Substitutions in a helical minibinder against a Nitrospirota PilZ domain

The site on this PilZ domain-containing protein from Nitrospirota posed a problem of mixed chemistry. Its strands and an adjoining loop exposed nonpolar side chains among hydroxyls and backbone groups, with acidic and basic residues close by. A binder had to cover the greasy surface while compensating polar groups for the water they would lose.

Target sequence: MQTASQRESVLNVFRRHPRVRAPIPFTCSVARLERRGWFSKPSEDLGVVYDLSLRGVRMSTEAPFKPGDQVSLRLRLPKQAAPADIAVATVRWTKDQIYGLAFKKLTEAAHSRLRKYMALAAGTRF

Starting binder, 66 residues: NREEEEMVLAEFISALEEQAKTPEQARRKFEQAKEALEYFFPEDVFEELARRLRKAREDLIAELEQ

All structures here were computed, and every binding outcome is a prediction from them rather than a measurement. The binder met the target mainly through helices 1 and 2. Each step was compared with the baseline, the best design up to that point, and substitutions were carried forward only where stated.

Step 1 changed binder glutamate 4 to aspartate and glutamate 58 to aspartate. Glu4, in helix 1, lay against target Ile24 and formed a salt bridge with target Lys79, while Glu58, in helix 3, had no lasting contact with the target. When modeled, the pair appeared to enhance binding, and both entered the baseline. Asp4 kept the same partners, Asp58 stayed clear of the target, and binder Ala36 lost contact with target Val48. These contacts did not explain the gain, and neither substitution could be credited alone.

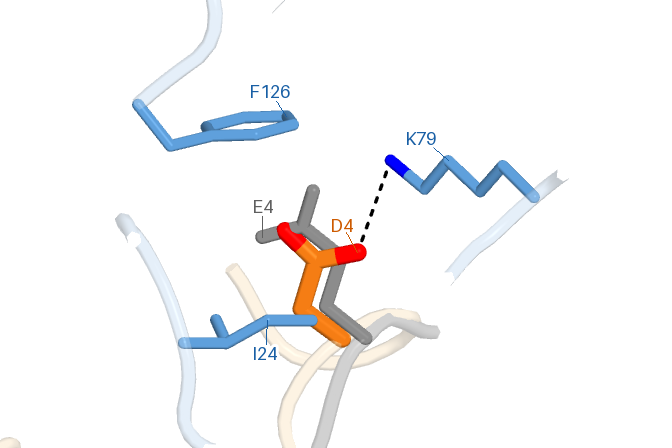
Glutamate 4 to aspartate beside target Ile24 and Lys79, with the old side chain gray, the new one orange and target residues blue. Here and below, any dashes link polar atoms that lie close in one sampled model; the text counts only contacts that most of the models share.

Step 2 changed binder arginine 28 to phenylalanine in helix 2. The arginine had rested against target Glu62 and paired with its charge. Against the baseline, the variant was predicted to bind far more weakly. No reliable binding arrangement emerged. A neutral ring cannot form a salt bridge, and it probably made a poor neighbor for the carboxylate.

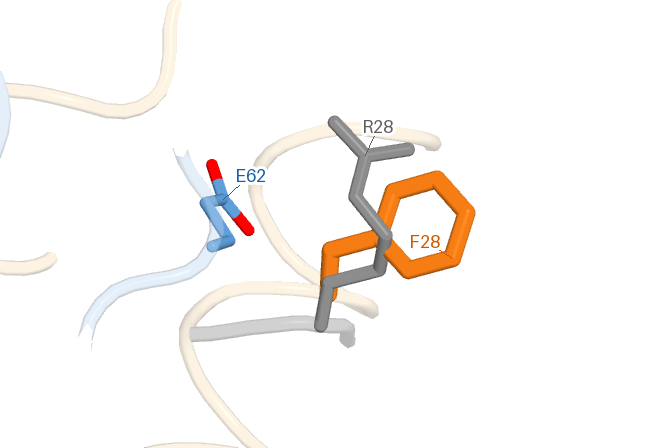
Arginine 28 to phenylalanine, with target Glu62.

Step 3 changed binder asparagine 1 to glutamine, at a chain end that made no persistent contact with the target. This binder was expected to bind much less avidly than the baseline. It could not be placed on the target with confidence, and the contacts offered no reason why so mild a substitution should matter.

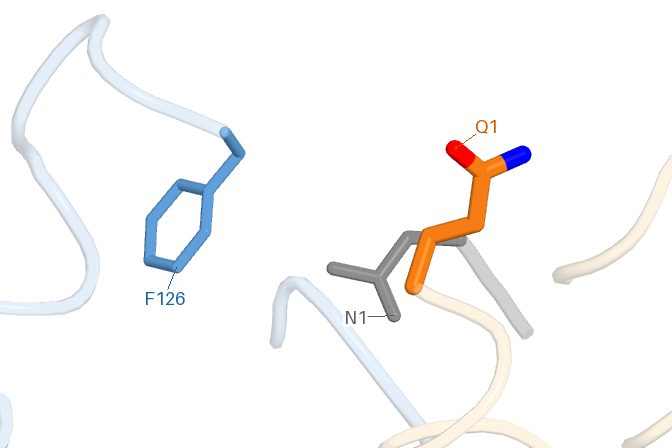
Asparagine 1 to glutamine, with target Phe126.

Step 4 changed binder phenylalanine 40 to serine. From the end of helix 2, the ring had lain against target Ala22, Pro23, Ile24, Pro25 and Tyr50. In the model, the substitution appeared to impair binding severely. The complex became uncertain, plausibly because a small polar side chain left this largely nonpolar patch uncovered.

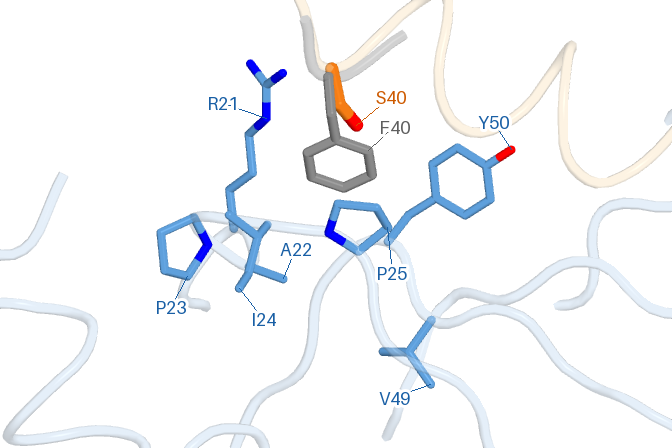
Phenylalanine 40 to serine, overlaid on the baseline pose, with target Ile24, Pro25 and Tyr50.

Step 5 changed binder glutamate 11 to histidine in helix 1. The glutamate had touched and hydrogen-bonded to target Thr27 and formed a salt bridge with target Arg76. Relative to the baseline, predicted binding was far weaker. The variant had no well-defined placement. A bulky, mostly neutral imidazole was probably a poor substitute for a carboxylate between a hydroxyl and an arginine.

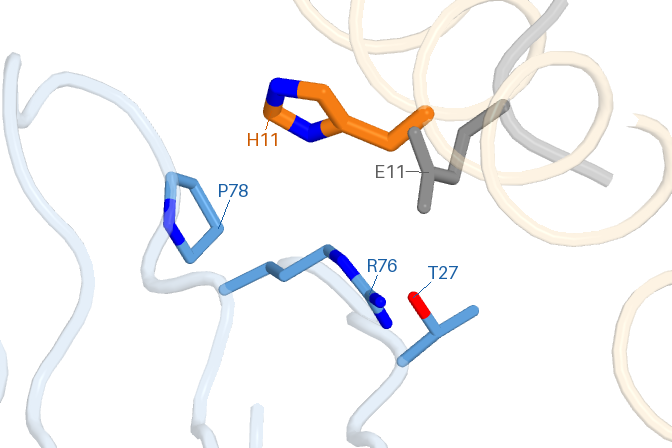
Glutamate 11 to histidine, with target Thr27 and Arg76.

Step 6 changed binder phenylalanine 40 to isoleucine, replacing the ring that met target Tyr50 and the target loop from Ala22 to Pro25. The resulting binder was expected to hold the target far less avidly than the baseline. Its position on the target was unresolved. Hydrophobicity alone seemed insufficient, perhaps because a shorter, branched side chain lacked the ring's reach and flat face.

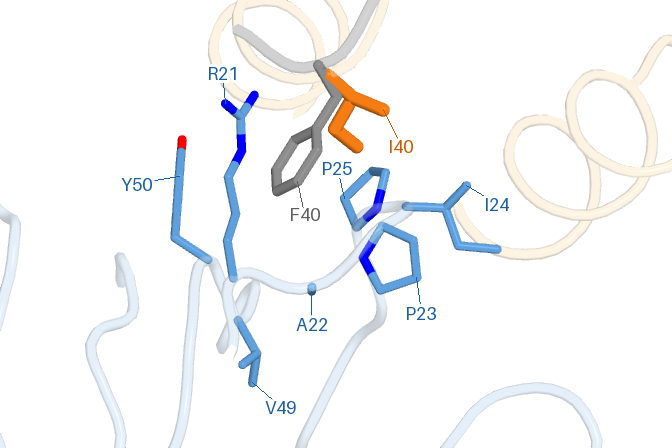
Phenylalanine 40 to isoleucine, overlaid on the baseline pose, with target Ala22 to Pro25 and Tyr50.

Step 7 changed binder glutamate 11 to aspartate, shortening the acid that engaged target Thr27 and Arg76. As modeled, this appeared to enhance binding greatly, and it joined the baseline. Asp11 kept the earlier interactions and added a hydrogen bond to the backbone of target Thr27. Binder Met7, Phe12 and Ala15 gained contact with target Pro78, Phe26 and Thr27, respectively, although Ala15 left target Leu46. The shorter acid probably let helix 1 settle closer to the strand, with less side-chain freedom to lose on binding.

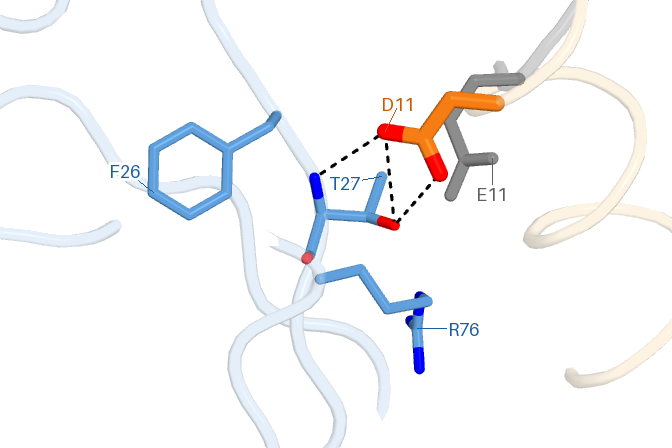
Glutamate 11 to aspartate, with target Phe26, Thr27 and Arg76.

Step 8 changed binder glutamine 32 to arginine in helix 2. The glutamine had hydrogen-bonded to the backbones of target Leu46 and Ser60 and to the Ser60 hydroxyl, while touching target Leu46 and Val48. Compared with the baseline, the variant was computed to bind more weakly. Arg32 gave up those contacts and instead touched and hydrogen-bonded to target Gln97. It was probably too long for the niche that the amide had occupied.

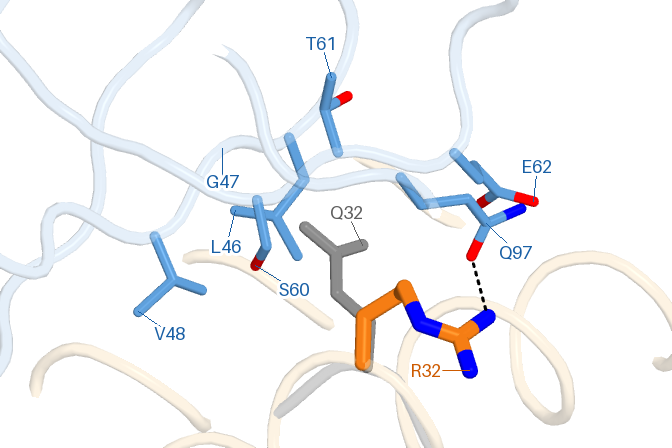
Glutamine 32 to arginine, with target Leu46, Ser60 and Gln97.

Step 9 changed binder arginine 28 to lysine, at the salt bridge with target Glu62. The lysine binder was predicted to bind much less avidly than the baseline. Lys28 only grazed Glu62, and binder Lys29 lost its own bridge to that residue. New hydrogen bonds from binder Gln19 to target Ser29 and Leu46 did not compensate. Positive charge alone seemed inadequate without arginine's reach and broad guanidinium group.

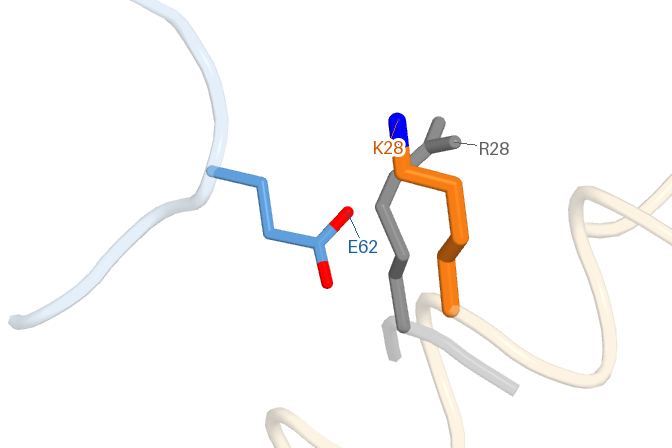
Arginine 28 to lysine, with target Glu62.

Step 10 changed binder alanine 15 to tyrosine in helix 1, where the methyl group had rested on target Thr27. The modeled substitution appeared to impair binding sharply. No dependable complex resulted, and the likeliest reading was that a large ring did not fit where helix and strand came close.

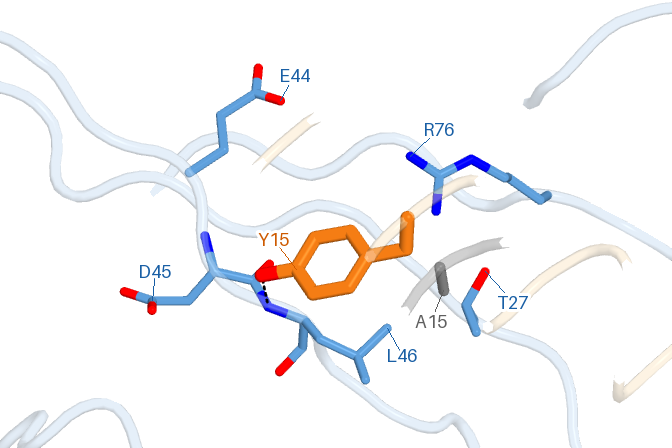
Alanine 15 to tyrosine, with target Thr27, Leu46 and Arg76.

Step 11 changed binder tyrosine 39 to glutamate in helix 2. The tyrosine had lain against target Arg21 and Tyr50. Set beside the baseline, the variant had far weaker predicted binding. Glu39 found no stable partner despite the nearby arginine, and contacts shifted elsewhere, including loss of the bridge from binder Asp4 to target Lys79. This spot seemed to value aromatic surface above complementary charge.

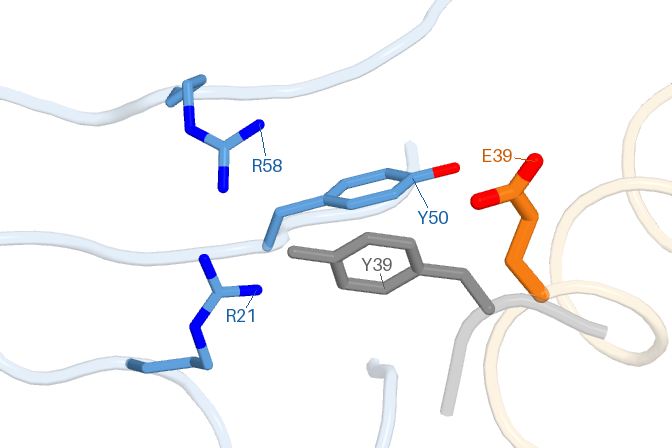
Tyrosine 39 to glutamate, with target Arg21, Tyr50 and Arg58.

Step 12 changed binder glutamine 32 to glutamate, putting an acid in place of the amide bonded to target Leu46 and Ser60. This design was expected to bind far less avidly than the baseline. Its binding geometry was uncertain. Glutamate has nearly the same shape but cannot donate hydrogen bonds when charged, so it probably left backbone carbonyls unsatisfied while bringing negative charge near target Glu62.

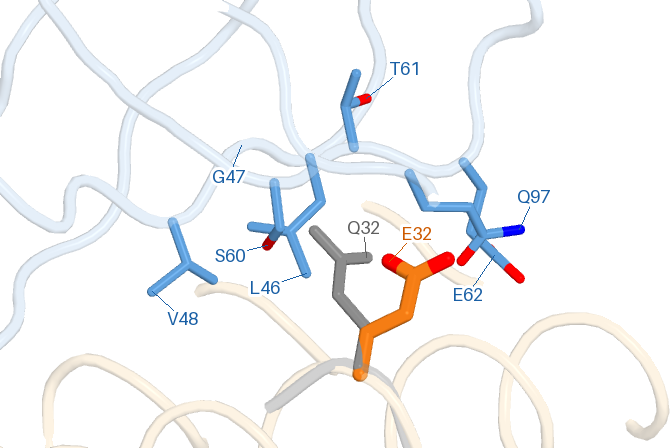
Glutamine 32 to glutamate, overlaid on the baseline pose, with target Leu46, Ser60 and Glu62.

Step 13 changed binder aspartate 11 to glutamine. The aspartate had bonded to the side chain and backbone of target Thr27 and paired with target Arg76. In the prediction, the substitution appeared to impair binding. Gln11 kept the Thr27 hydrogen bonds and reached target Phe26 and the Arg76 backbone, but the salt bridge disappeared and binder Ala15 came away from Thr27. Lost charge and added length may both have contributed.

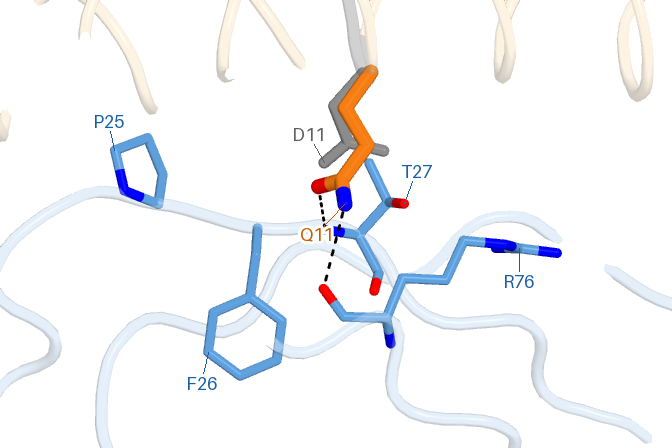
Aspartate 11 to glutamine, with target Phe26, Thr27 and Arg76.

Step 14 changed binder alanine 36 to serine in helix 2, where the methyl group had touched target Val48 and Tyr50. Versus the baseline, computed binding was much weaker. Ser36 retained only Val48, and among other shifts binder Lys29 and Gln32 no longer rested against target Leu46. Burying a hydroxyl on this nonpolar surface probably cost more in lost hydration than it returned.

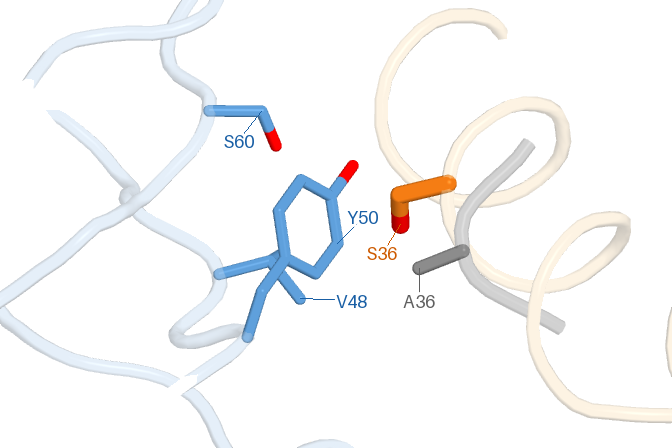
Alanine 36 to serine, with target Val48 and Tyr50.

Step 15 changed binder alanine 36 to threonine, at the same contact with target Val48 and Tyr50. The threonine binder was predicted to bind far less avidly than the baseline. No trustworthy placement was found. Threonine likely shared serine's hydroxyl penalty and added a branch where there was little room.

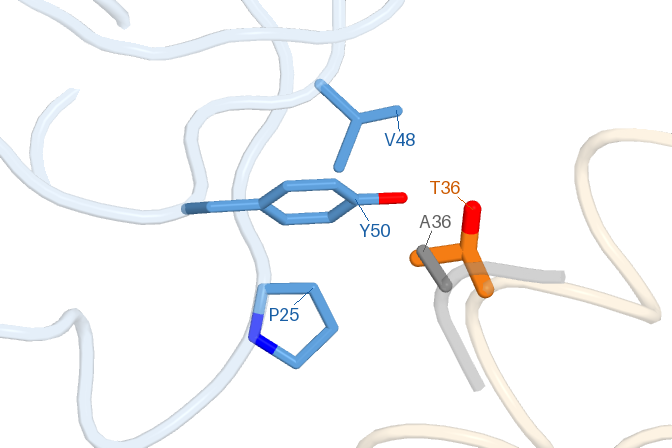
Alanine 36 to threonine, with target Pro25, Val48 and Tyr50.

Step 16 changed binder glutamine 19 to phenylalanine in helix 1. The glutamine had lain along target Glu44, Asp45 and Leu46 without a steady hydrogen bond. Once modeled, the substitution appeared to enhance binding, and it was carried into the baseline. Phe19 kept those neighbors and added target Ser29. Binder Glu18 gained a salt bridge with target Arg76, and the backbone of binder Ala36 gained a hydrogen bond to target Tyr50. A rigid ring probably covered this surface better than an amide with no polar partner.

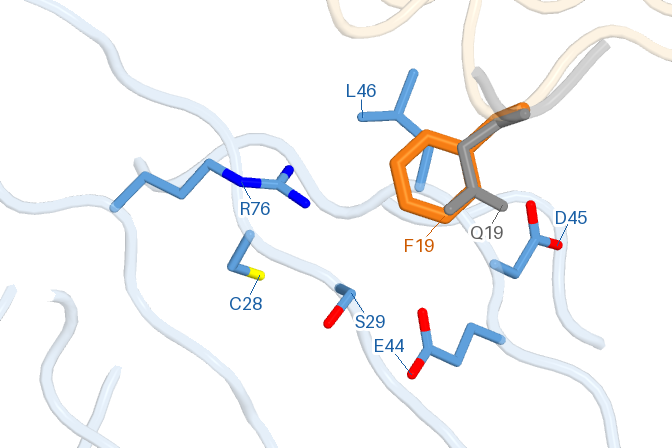
Glutamine 19 to phenylalanine, with target Ser29, Glu44, Asp45 and Leu46.

Step 17 changed binder glutamate 18 to tryptophan in helix 1. The glutamate had paired with target Arg76 but also sat near the like charge of target Glu44. Variant and baseline were predicted to bind about equally, so Glu18 stayed. Trp18 hydrogen-bonded to Glu44, and that bond, together with relief of the repulsion, may have offset the lost salt bridge.

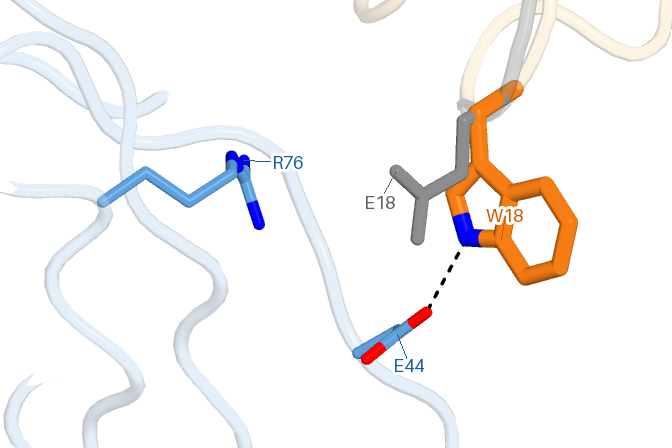
Glutamate 18 to tryptophan, with target Glu44 and Arg76.

Step 18 changed binder phenylalanine 40 to methionine, where the ring spanned target Ala22 to Pro25 and Tyr50. This binder was expected to bind less avidly than the baseline. Met40 reached only target Ile24 and Pro25, and the hydrogen bond from the binder Ala36 backbone to target Tyr50 was lost. A slender, flexible side chain apparently filled only part of the ring's space.

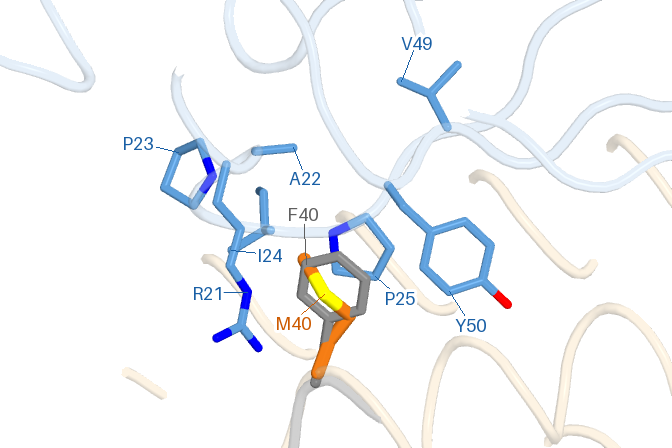
Phenylalanine 40 to methionine, with target Ile24, Pro25 and Tyr50.

Step 19 changed binder aspartate 4 to glutamate, the starting residue. The aspartate had touched target Ile24 and paired with target Lys79. The modeled reversal appeared to leave binding essentially unaffected, and Asp4 was kept. Glu4 made the same contacts, suggesting that either acid served in this background. The gain in step 1 remained unexplained.

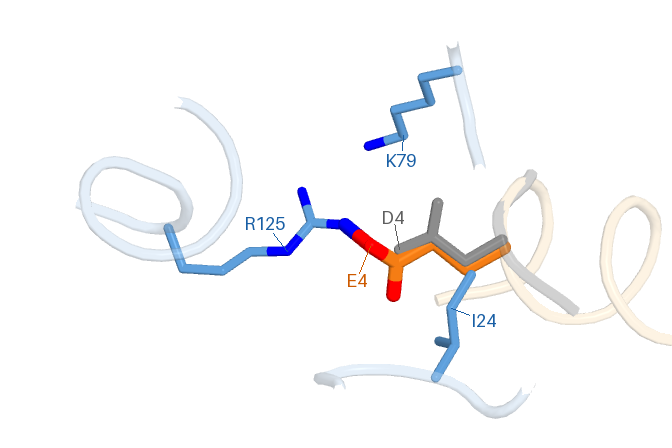
Aspartate 4 to glutamate, with target Ile24 and Lys79.

The best design was the baseline set in step 16, which was predicted to bind far better than the start and had a confidently modeled interface. It carried glutamate 4 to aspartate, glutamate 11 to aspartate, glutamine 19 to phenylalanine and glutamate 58 to aspartate.

Final binder: NREDEEMVLADFISALEEFAKTPEQARRKFEQAKEALEYFFPEDVFEELARRLRKARDDLIAELEQ

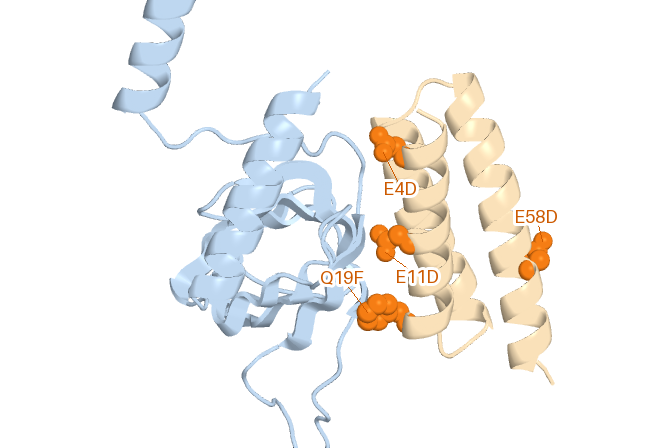
The final complex, with the target pale blue, the binder pale orange and side chains that differ from the start as orange spheres.

On binder helix 1, the predictions favored a short acid at position 11, bonded to both the backbone and the hydroxyl of target Thr27. Those bonds persisted in the final complex, where binder Glu18 held the salt bridge to target Arg76. Alanine was preferred to a bulky ring at 15, and phenylalanine to an amide at 19, over target Ser29 and Leu46. Position 4 accepted either acid opposite target Lys79, and position 18 tolerated tryptophan. Binder Val8 and Phe12 covered the surface around target Pro25 but were never varied.

On binder helix 2, the predictions favored arginine at 28 for target Glu62, a neutral amide at 32 for target Leu46 and Ser60, and a small nonpolar residue at 36 beside target Tyr50. They also favored aromatic rings at 39 and 40, against Tyr50 and the target loop from Arg21 to Pro25. They argued against replacing those rings with nonaromatic side chains, putting either charge at 32 or adding a hydroxyl at 36. Similar chemistry was no safeguard, since lysine at 28 and isoleucine at 40 kept charge or hydrophobicity and were still predicted to bind far more weakly.